# Reading a minibinder interface, swap by swap

The target is a DUF5606 domain-containing protein from Hymenobacter.

Target sequence: MPYNLQELASISGQSGLYRLVRPARHGVLVESLDAKATRSLAPASNKVSLLSEIGIYTQDSDETVPLTEVFENIYQKYGTSLPVSNKSSETELTSFLAEVLPEYDRQRVYLSDIKKLATWYSIVSQYVPYSEATTDEPATEEPLSTGGVIGEADQAPTPTGNPEVTKA

Starting minibinder: HKLSEEELEELEEEKEQTALYIYLAYQRALNERFGPFPDDEEYKKKGKSKEEREEEEKEKKYIEKLYKEAVNYVYNYYDRLLDYYRNQ

This is the structural model for those sequences.
């Protein structure tokens, strides 16, 4: 079972990763994914990228592999001990990504992206519990299967589309 | 007419869920148009003219304006509703 990247975010102009806590009128309250777990307001003017929605380009121009799958490949091969860092040579970094995603698009994935990937994995592997098994998710074994078979960039968010009947 | 404390809490939760949905929709729209990485400007600045970058900034600000209007509407709607029921 991969690392759960839900509500984990990178904020443009800021280093590190954050967990989305709750909305606010002028942005979103976030919590840093580090030992301090510092809460702050991220203004709406800052672009926030959800890690759960980031993909790595592959050689097929319309295809990306979700970051959660890339992180799972890293975990299966290296566990929590990465063989590279943001200071590793270009050859080390490109060899690393080729090991975990051989089909990645070398034309569209830049060295800086690989460095970000490595940094993000080191943070996630340290502060996000690794999901143990899919069996624990049988309680969620719901109808979500309908979403997973659409096959379009994991964009089937409405299989149970039931708008949270929050105790009407 | 009055609501129970549980029903007031449900309205608060509905407000937050709706605002979060709008916030995530806004961020997804930005990522769809400008790429998924948070530093996509480095990505897109490669080969882009200054004019192209300026046009992208204008589009980002327009999308942000739509988001701000939507989330303000949600907060104003629910805050008025909650104020009304809390004063019953």
């Amino acid at each position: 079972m991969p690392y759960n990247l839900q509500e984990l975010a990178s904020i443009s102009g800021q280093s590190g990763l954050y967990r989305l806590v709750r909305p606010a009128r002028h942005g979103v309250l976030v919590e840093s994914l580090d030992a301090k777990a510092t809460r702050s307001l991220a203004p709406a003017s800052n672009k926030v990228s959800l890690l759960s929605e980031i993909g790595i380009y592959t050689q097929d121009s319309d295809e990306t592999v979700p970051l959660t799958e890339v992180f799972e490949n890293i975990y299966q091969k290296y566990g929590t001990s990465l063989p590279v860092s943001n200071k590793s040579s270009e050859t080390e970094l490109t060899s690393f990504l080729a090991e975990v995603l051989p089909e990645y698009d070398r034309q569209r994935v830049y060295l800086s992206d690989i460095k970000k990937l490595a940094t993000w994995y080191s943070i996630v592997s340290q502060y996000v519990p690794y999901s143990e098994a899919t069996t624990d998710e049988p309680a969620t074994e719901e109808p979500l299967s309908t979403g997973g078979v659409i096959g379009e960039a994991d964009q089937a968010p409405t299989p149970t589309g039931n708008p949270e009947v929050t105790k009407a | 007419h009055k609501l129970s404390e549980e029903e007031l809490e449900e309205l608060e939760e509905e407000k937050e869920q709706t605002a979060l949905y709008i916030y995530l929709a806004y961020q997804r729209a930005l990522n769809e148009r400008f790429g998924p990485f948070p530093d996509d400007e480095e990505y897109k600045k490669k080969g882009k003219s200054k004019e192209e970058r300026e046009e992208e900034e204008k589009e980002k600000k327009y999308i942000e304006k739509l988001y701000k209007e939507a989330v303000n509407y949600v907060y104003n709607y629910y805050d008025r509703l909650l104020d009304y029921y809390r004063n019953q």

Every structure and binding effect described here comes from prediction, and none has been measured.

## Candidate 1

What happens when the binder takes E64L and N76D, both in its third helix? Predicted affinity rises. E64 rested against target S45, and leucine reaches A44 as well, a small nonpolar side chain that plausibly suits it. D76 turns a hydrogen bond with target R25 into a salt bridge. The binder also repositions, pairing its D40 with target K116. Either swap could be responsible, and both enter the current lead.

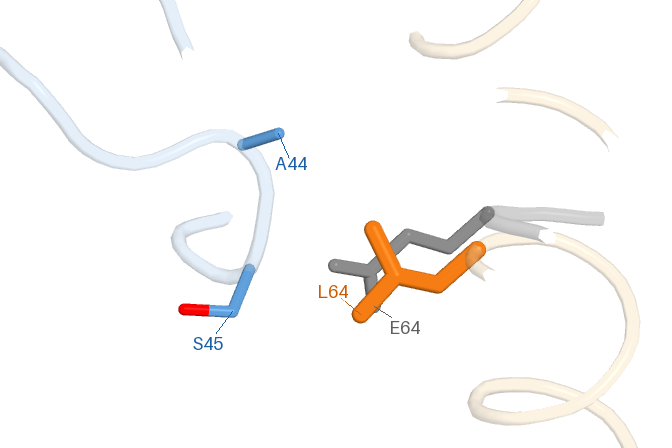
E64L beside target A44 and S45, with the old side chain gray, the new one orange and target residues blue. Each close-up shows one of several predicted models, with close polar atoms joined by dashes; a bond that most other predictions lack is treated as absent in the text.

## Candidate 2

How do A19G and R28M in the first helix fare? They are predicted to weaken binding sharply. A19 leaned on target P23, which glycine only grazes. R28 lay against target E53 and formed a salt bridge with it, whereas neutral methionine hardly reaches it. Both losses may matter, as may glycine's tendency to loosen helices.

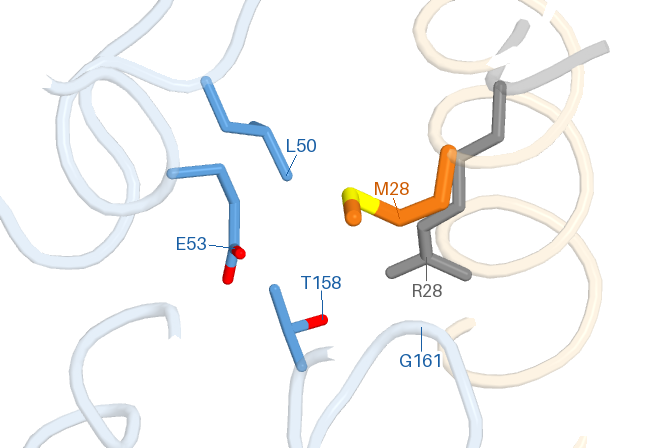
R28M with target L50, E53, T158 and G161.

## Candidate 3

What about L24F and E32L, also in the first helix? The pair is computed to be strongly unfavorable. Phenylalanine keeps leucine's contact with target L50 and adds target L20, while binder position 32 makes no lasting contact either way. Binder P38 loses touch with target S12. The ring may be an awkward fit, but the contacts do not explain so large a drop.

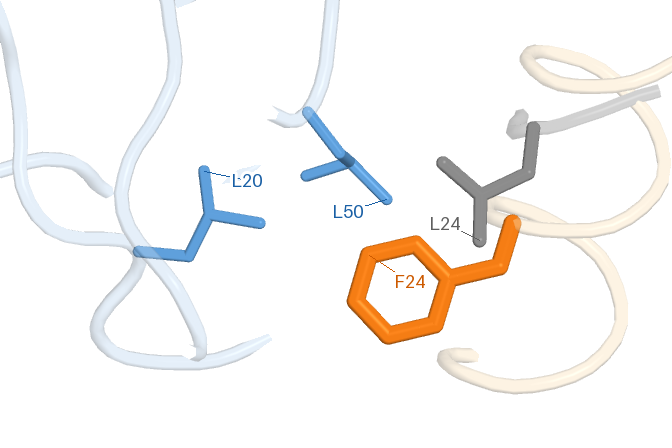
L24F with target L20 and L50.

## Candidate 4

What follows from E16D in the first helix and Y75A in the third? Predicted affinity falls. Aspartate still meets target P23, but alanine gives up the tyrosine's hold on target A24 and R25. The binder shifts, gaining contacts at target H26 and G27 while its D76 and D79 lose their salt bridges to R25. The ring may help keep that arginine within their reach.

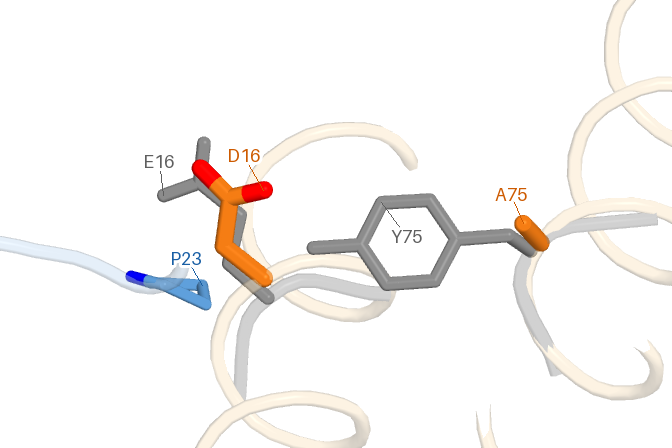
Y75A and E16D with target P23, the old binder laid onto the new pose.

## Candidate 5

How does the binder respond to E41N in the second helix and Y67F in the third? The combination is predicted to be deleterious. N41 makes a hydrogen bond to target D113 where glutamate had no stable partner, and F67 still rests on target A44. As the binder moves, however, its Q27 loses contact with target K47, and its F37 with target I54. Those losses may outweigh the new bond.

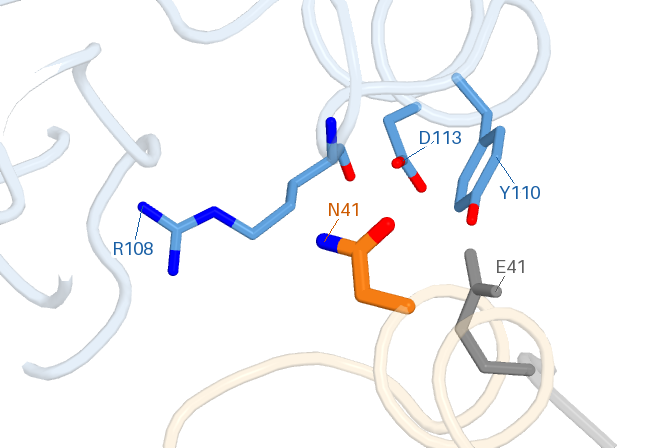
E41N with target R108, Y110 and D113, the old binder laid onto the new pose.

## Candidate 6

What do E16L and R28N do in the first helix? They are predicted to weaken binding. Leucine preserves the contact with target P23, but short, neutral asparagine abandons target E53. The salt bridge from binder D40 to target K116 also disappears. As with methionine, losing the charge pair at position 28 is a likely contributor.

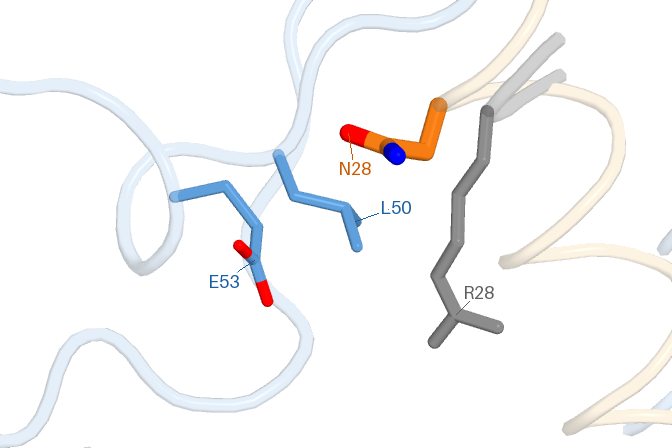
R28N with target L50 and E53.

## Candidate 7

What comes of R28K in the first helix with Y75L in the third? Predicted affinity falls steeply. Lysine is positive, yet it scarcely contacts target E53, suggesting that arginine's reach and broad tip matter alongside its charge. Leucine retains target R25 but loses the tyrosine's contact with A24, so the cost may be shared.

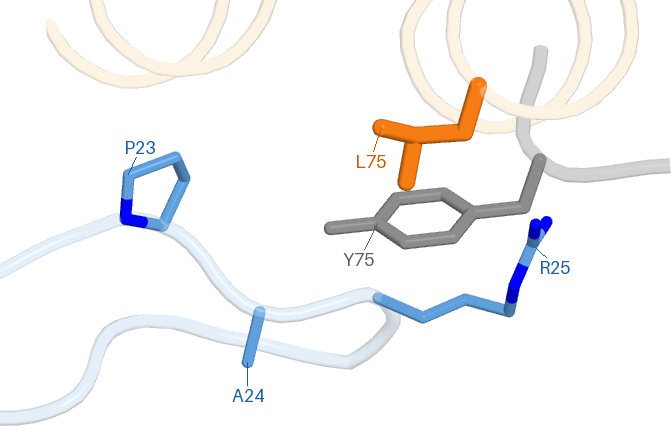
Y75L with target P23, A24 and R25.

## Candidate 8

Where do L20E in the first helix and K44G in the second leave the binder? The result is computed to be unfavorable. Glutamate still lies against target P23, but a charged group probably suits that nonpolar ring less than leucine does. K44 had no consistent partner, and G44 only brushes target Y110, perhaps at some cost to helix stability.

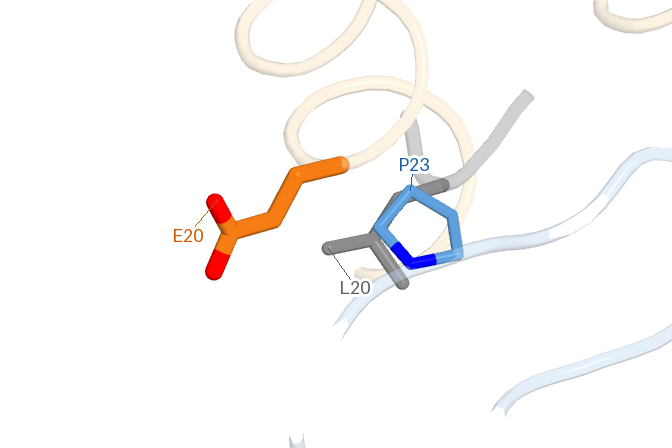
L20E with target P23.

## Candidate 9

What is the effect of Q27R in the first helix and P38H in the loop after it? They are predicted to be highly deleterious. No reliable bound arrangement emerges, so new contacts cannot be read. In the current lead, Q27 hydrogen-bonds to the backbone of target N46 and V48, and P38 lies along target S10, I11 and S12. Arginine may be too long for glutamine's niche, though the paired swap leaves that uncertain.

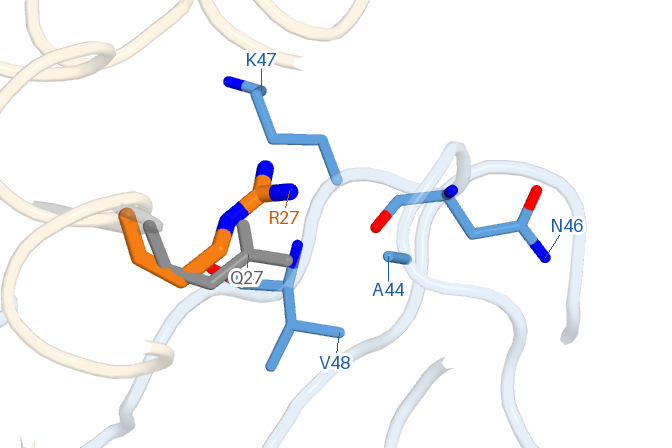
Q27R with target A44, N46, K47 and V48, the variant laid onto the earlier design's pose.

## Candidate 10

How do D39N in that loop and L64Q in the third helix turn out? Predicted affinity drops. Position 39 trades a faint contact with target S12 for equally faint ones around Y110 and D113. Glutamine loses leucine's contact with target A44 and only skims S45. This fits a preference for a nonpolar side chain at binder position 64, without isolating it.

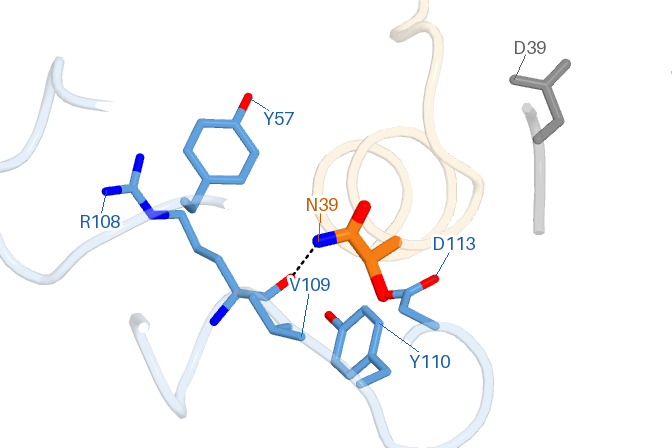
D39N with target Y57, R108, V109, Y110 and D113, the old binder laid onto the new pose.

## Candidate 11

What if L24N in the first helix accompanies Y67F in the third? The pair is predicted to weaken binding greatly, and the binder finds no dependable placement. Y67F also appeared in the milder setback of candidate 5, so suspicion falls on L24N. Small, polar asparagine may be unable to cover target L50 as leucine does.

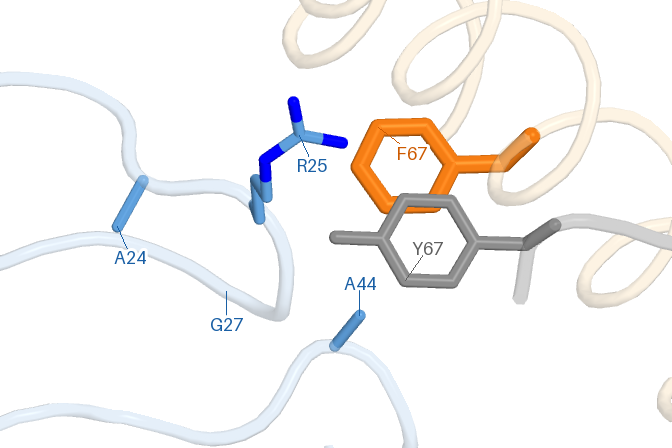
Y67F with target A24, R25, G27 and A44.

## Candidate 12

What happens with L24R in the first helix and N72E in the third? Together they are predicted to be neutral. Arginine keeps contact with target L50, presumably through its hydrocarbon stem, and adds a salt bridge to target E7. E72 replaces a hydrogen bond to target R25 with a salt bridge. Meanwhile the binder's Q27 and G35 lose contacts with target K47, perhaps offsetting the gains. The current lead stays.

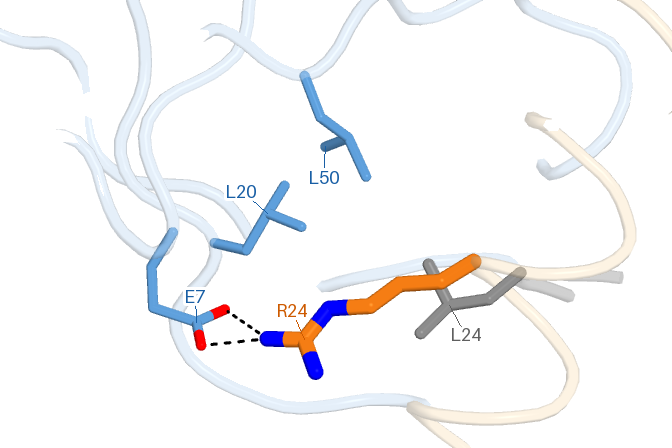
L24R with target E7, L20 and L50.

## Candidate 13

How does the design take Q27A in the first helix and G35K in the following loop? The outcome is computed to be very unfavorable. Alanine touches target L50 but cannot make glutamine's hydrogen bonds to the N46 and V48 backbone. K35 loses glycine's backbone bond to target K47, and binder P36 loses its bond to target S49. This network probably positions the binder, and glycine's flexibility may help the loop join it.

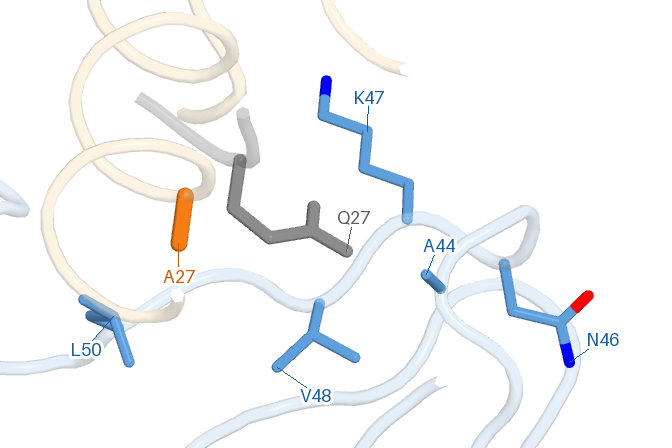
Q27A with target A44, N46, K47, V48 and L50.

## Candidate 14

What do Y23W in the first helix and F37W in the loop bring? Predicted affinity is essentially unchanged. W23 extends from target V28 to L20, V48 and L50. W37 keeps target I54, D113, K116 and W120, adding I56 and hydrogen bonds to the K47 and G55 backbone. But the binder resettles, and its Q27 loses the bond to target N46. Broader coverage may be offset by a poorer fit elsewhere, and neither swap is kept.

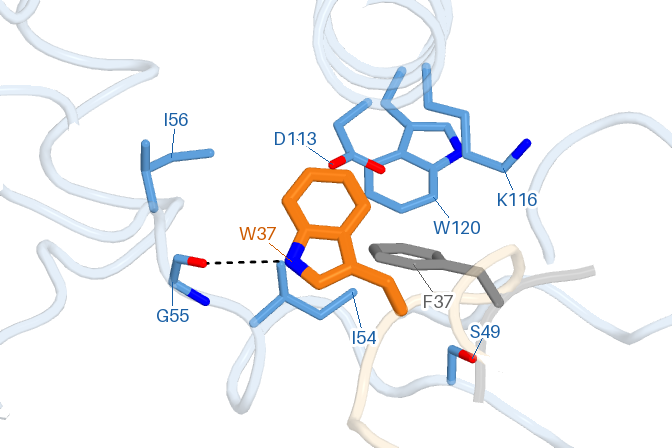
F37W with target S49, I54, G55, I56, D113, K116 and W120.

## Candidate 15

What results from E32K in the first helix and I63L in the third? They are predicted to strengthen binding. Neither position holds a persistent target contact before or after, so although the binder moves, contacts do not explain the gain. Altered overall charge or helix stability could contribute. Both swaps join the current lead.

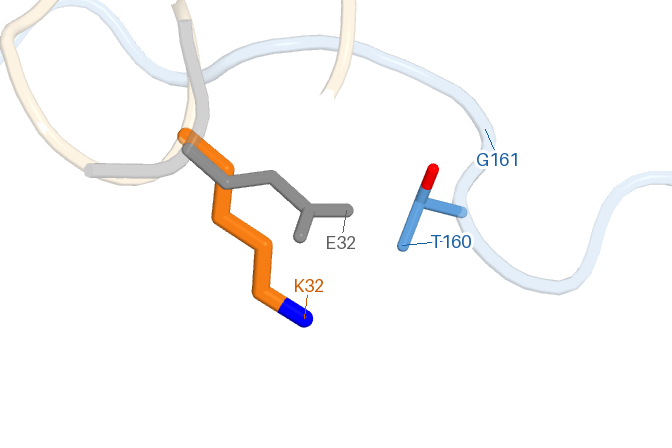
E32K with target T160 and G161.

## Candidate 16

What about P38H in the loop with A70P in the third helix? The pair is predicted to be beneficial, and both are kept. Histidine gives up proline's contacts with target S10 through S12, and position 70 stays off the interface. In the adjusted complex, binder F34 meets target K47, while binder P36 loses its bond to target S49 but reaches G148 and V149. Moving prolines may reshape the backbone usefully. P38H's presence here also points toward Q27R as the trouble in candidate 9.

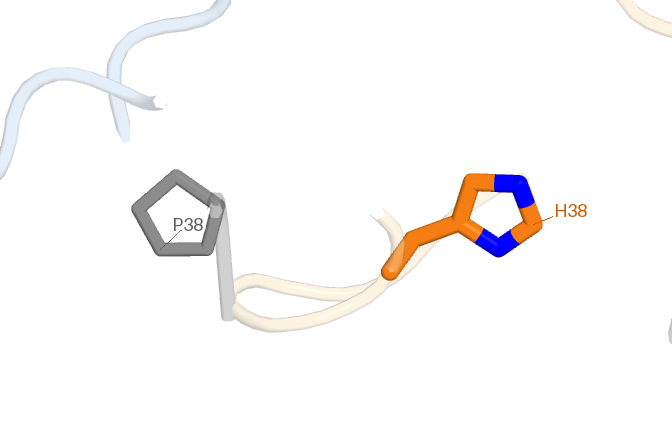
P38H, the old binder laid onto the new pose, with no target residue near enough to draw.

## What this target wants

The best design carries E64L, N76D, E32K, I63L, P38H and A70P. It is computed to be far more favorable than the start, with a confidently predicted interface.

Final sequence: HKLSEEELEELEEEKEQTALYIYLAYQRALNKRFGPFHDDEEYKKKGKSKEEREEEEKEKKYLLKLYKEPVNYVYDYYDRLLDYYRNQ

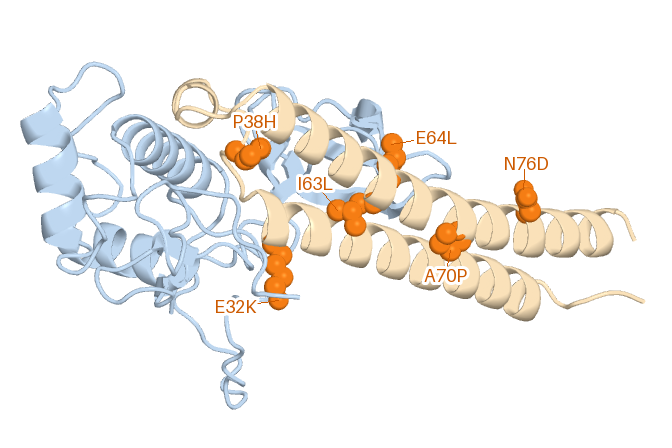
The final complex, with the target pale blue, the binder pale orange and side chains that differ from the start as orange spheres.

Because the swaps came in pairs, preferences at single positions remain inferences. In the binder's first helix, the predictions favor Q27 for bonding to the target's N46 and V48 backbone, and R28 for pairing with target E53. They favor nonpolar A19 and L20 against target P23. Binder position 24 appears to want a flexible hydrocarbon stretch over target L50, supplied by leucine or, in one neutral pairing, arginine.

In the binder's loop, the predictions support G35 beside target K47, an aromatic residue at 37 against target K116 and W120, and acidic D40 near K116. In the third helix they favor L64 against target A44 and S45, and Y75 with acidic D76 and D79 around target R25.

The predictions discourage replacing binder Q27 or R28, even with lysine at 28, as well as removing the ring at 75 or placing asparagine or phenylalanine at 24. Extra contacts alone do not ensure higher predicted affinity, and positions away from the interface are worth exploring too.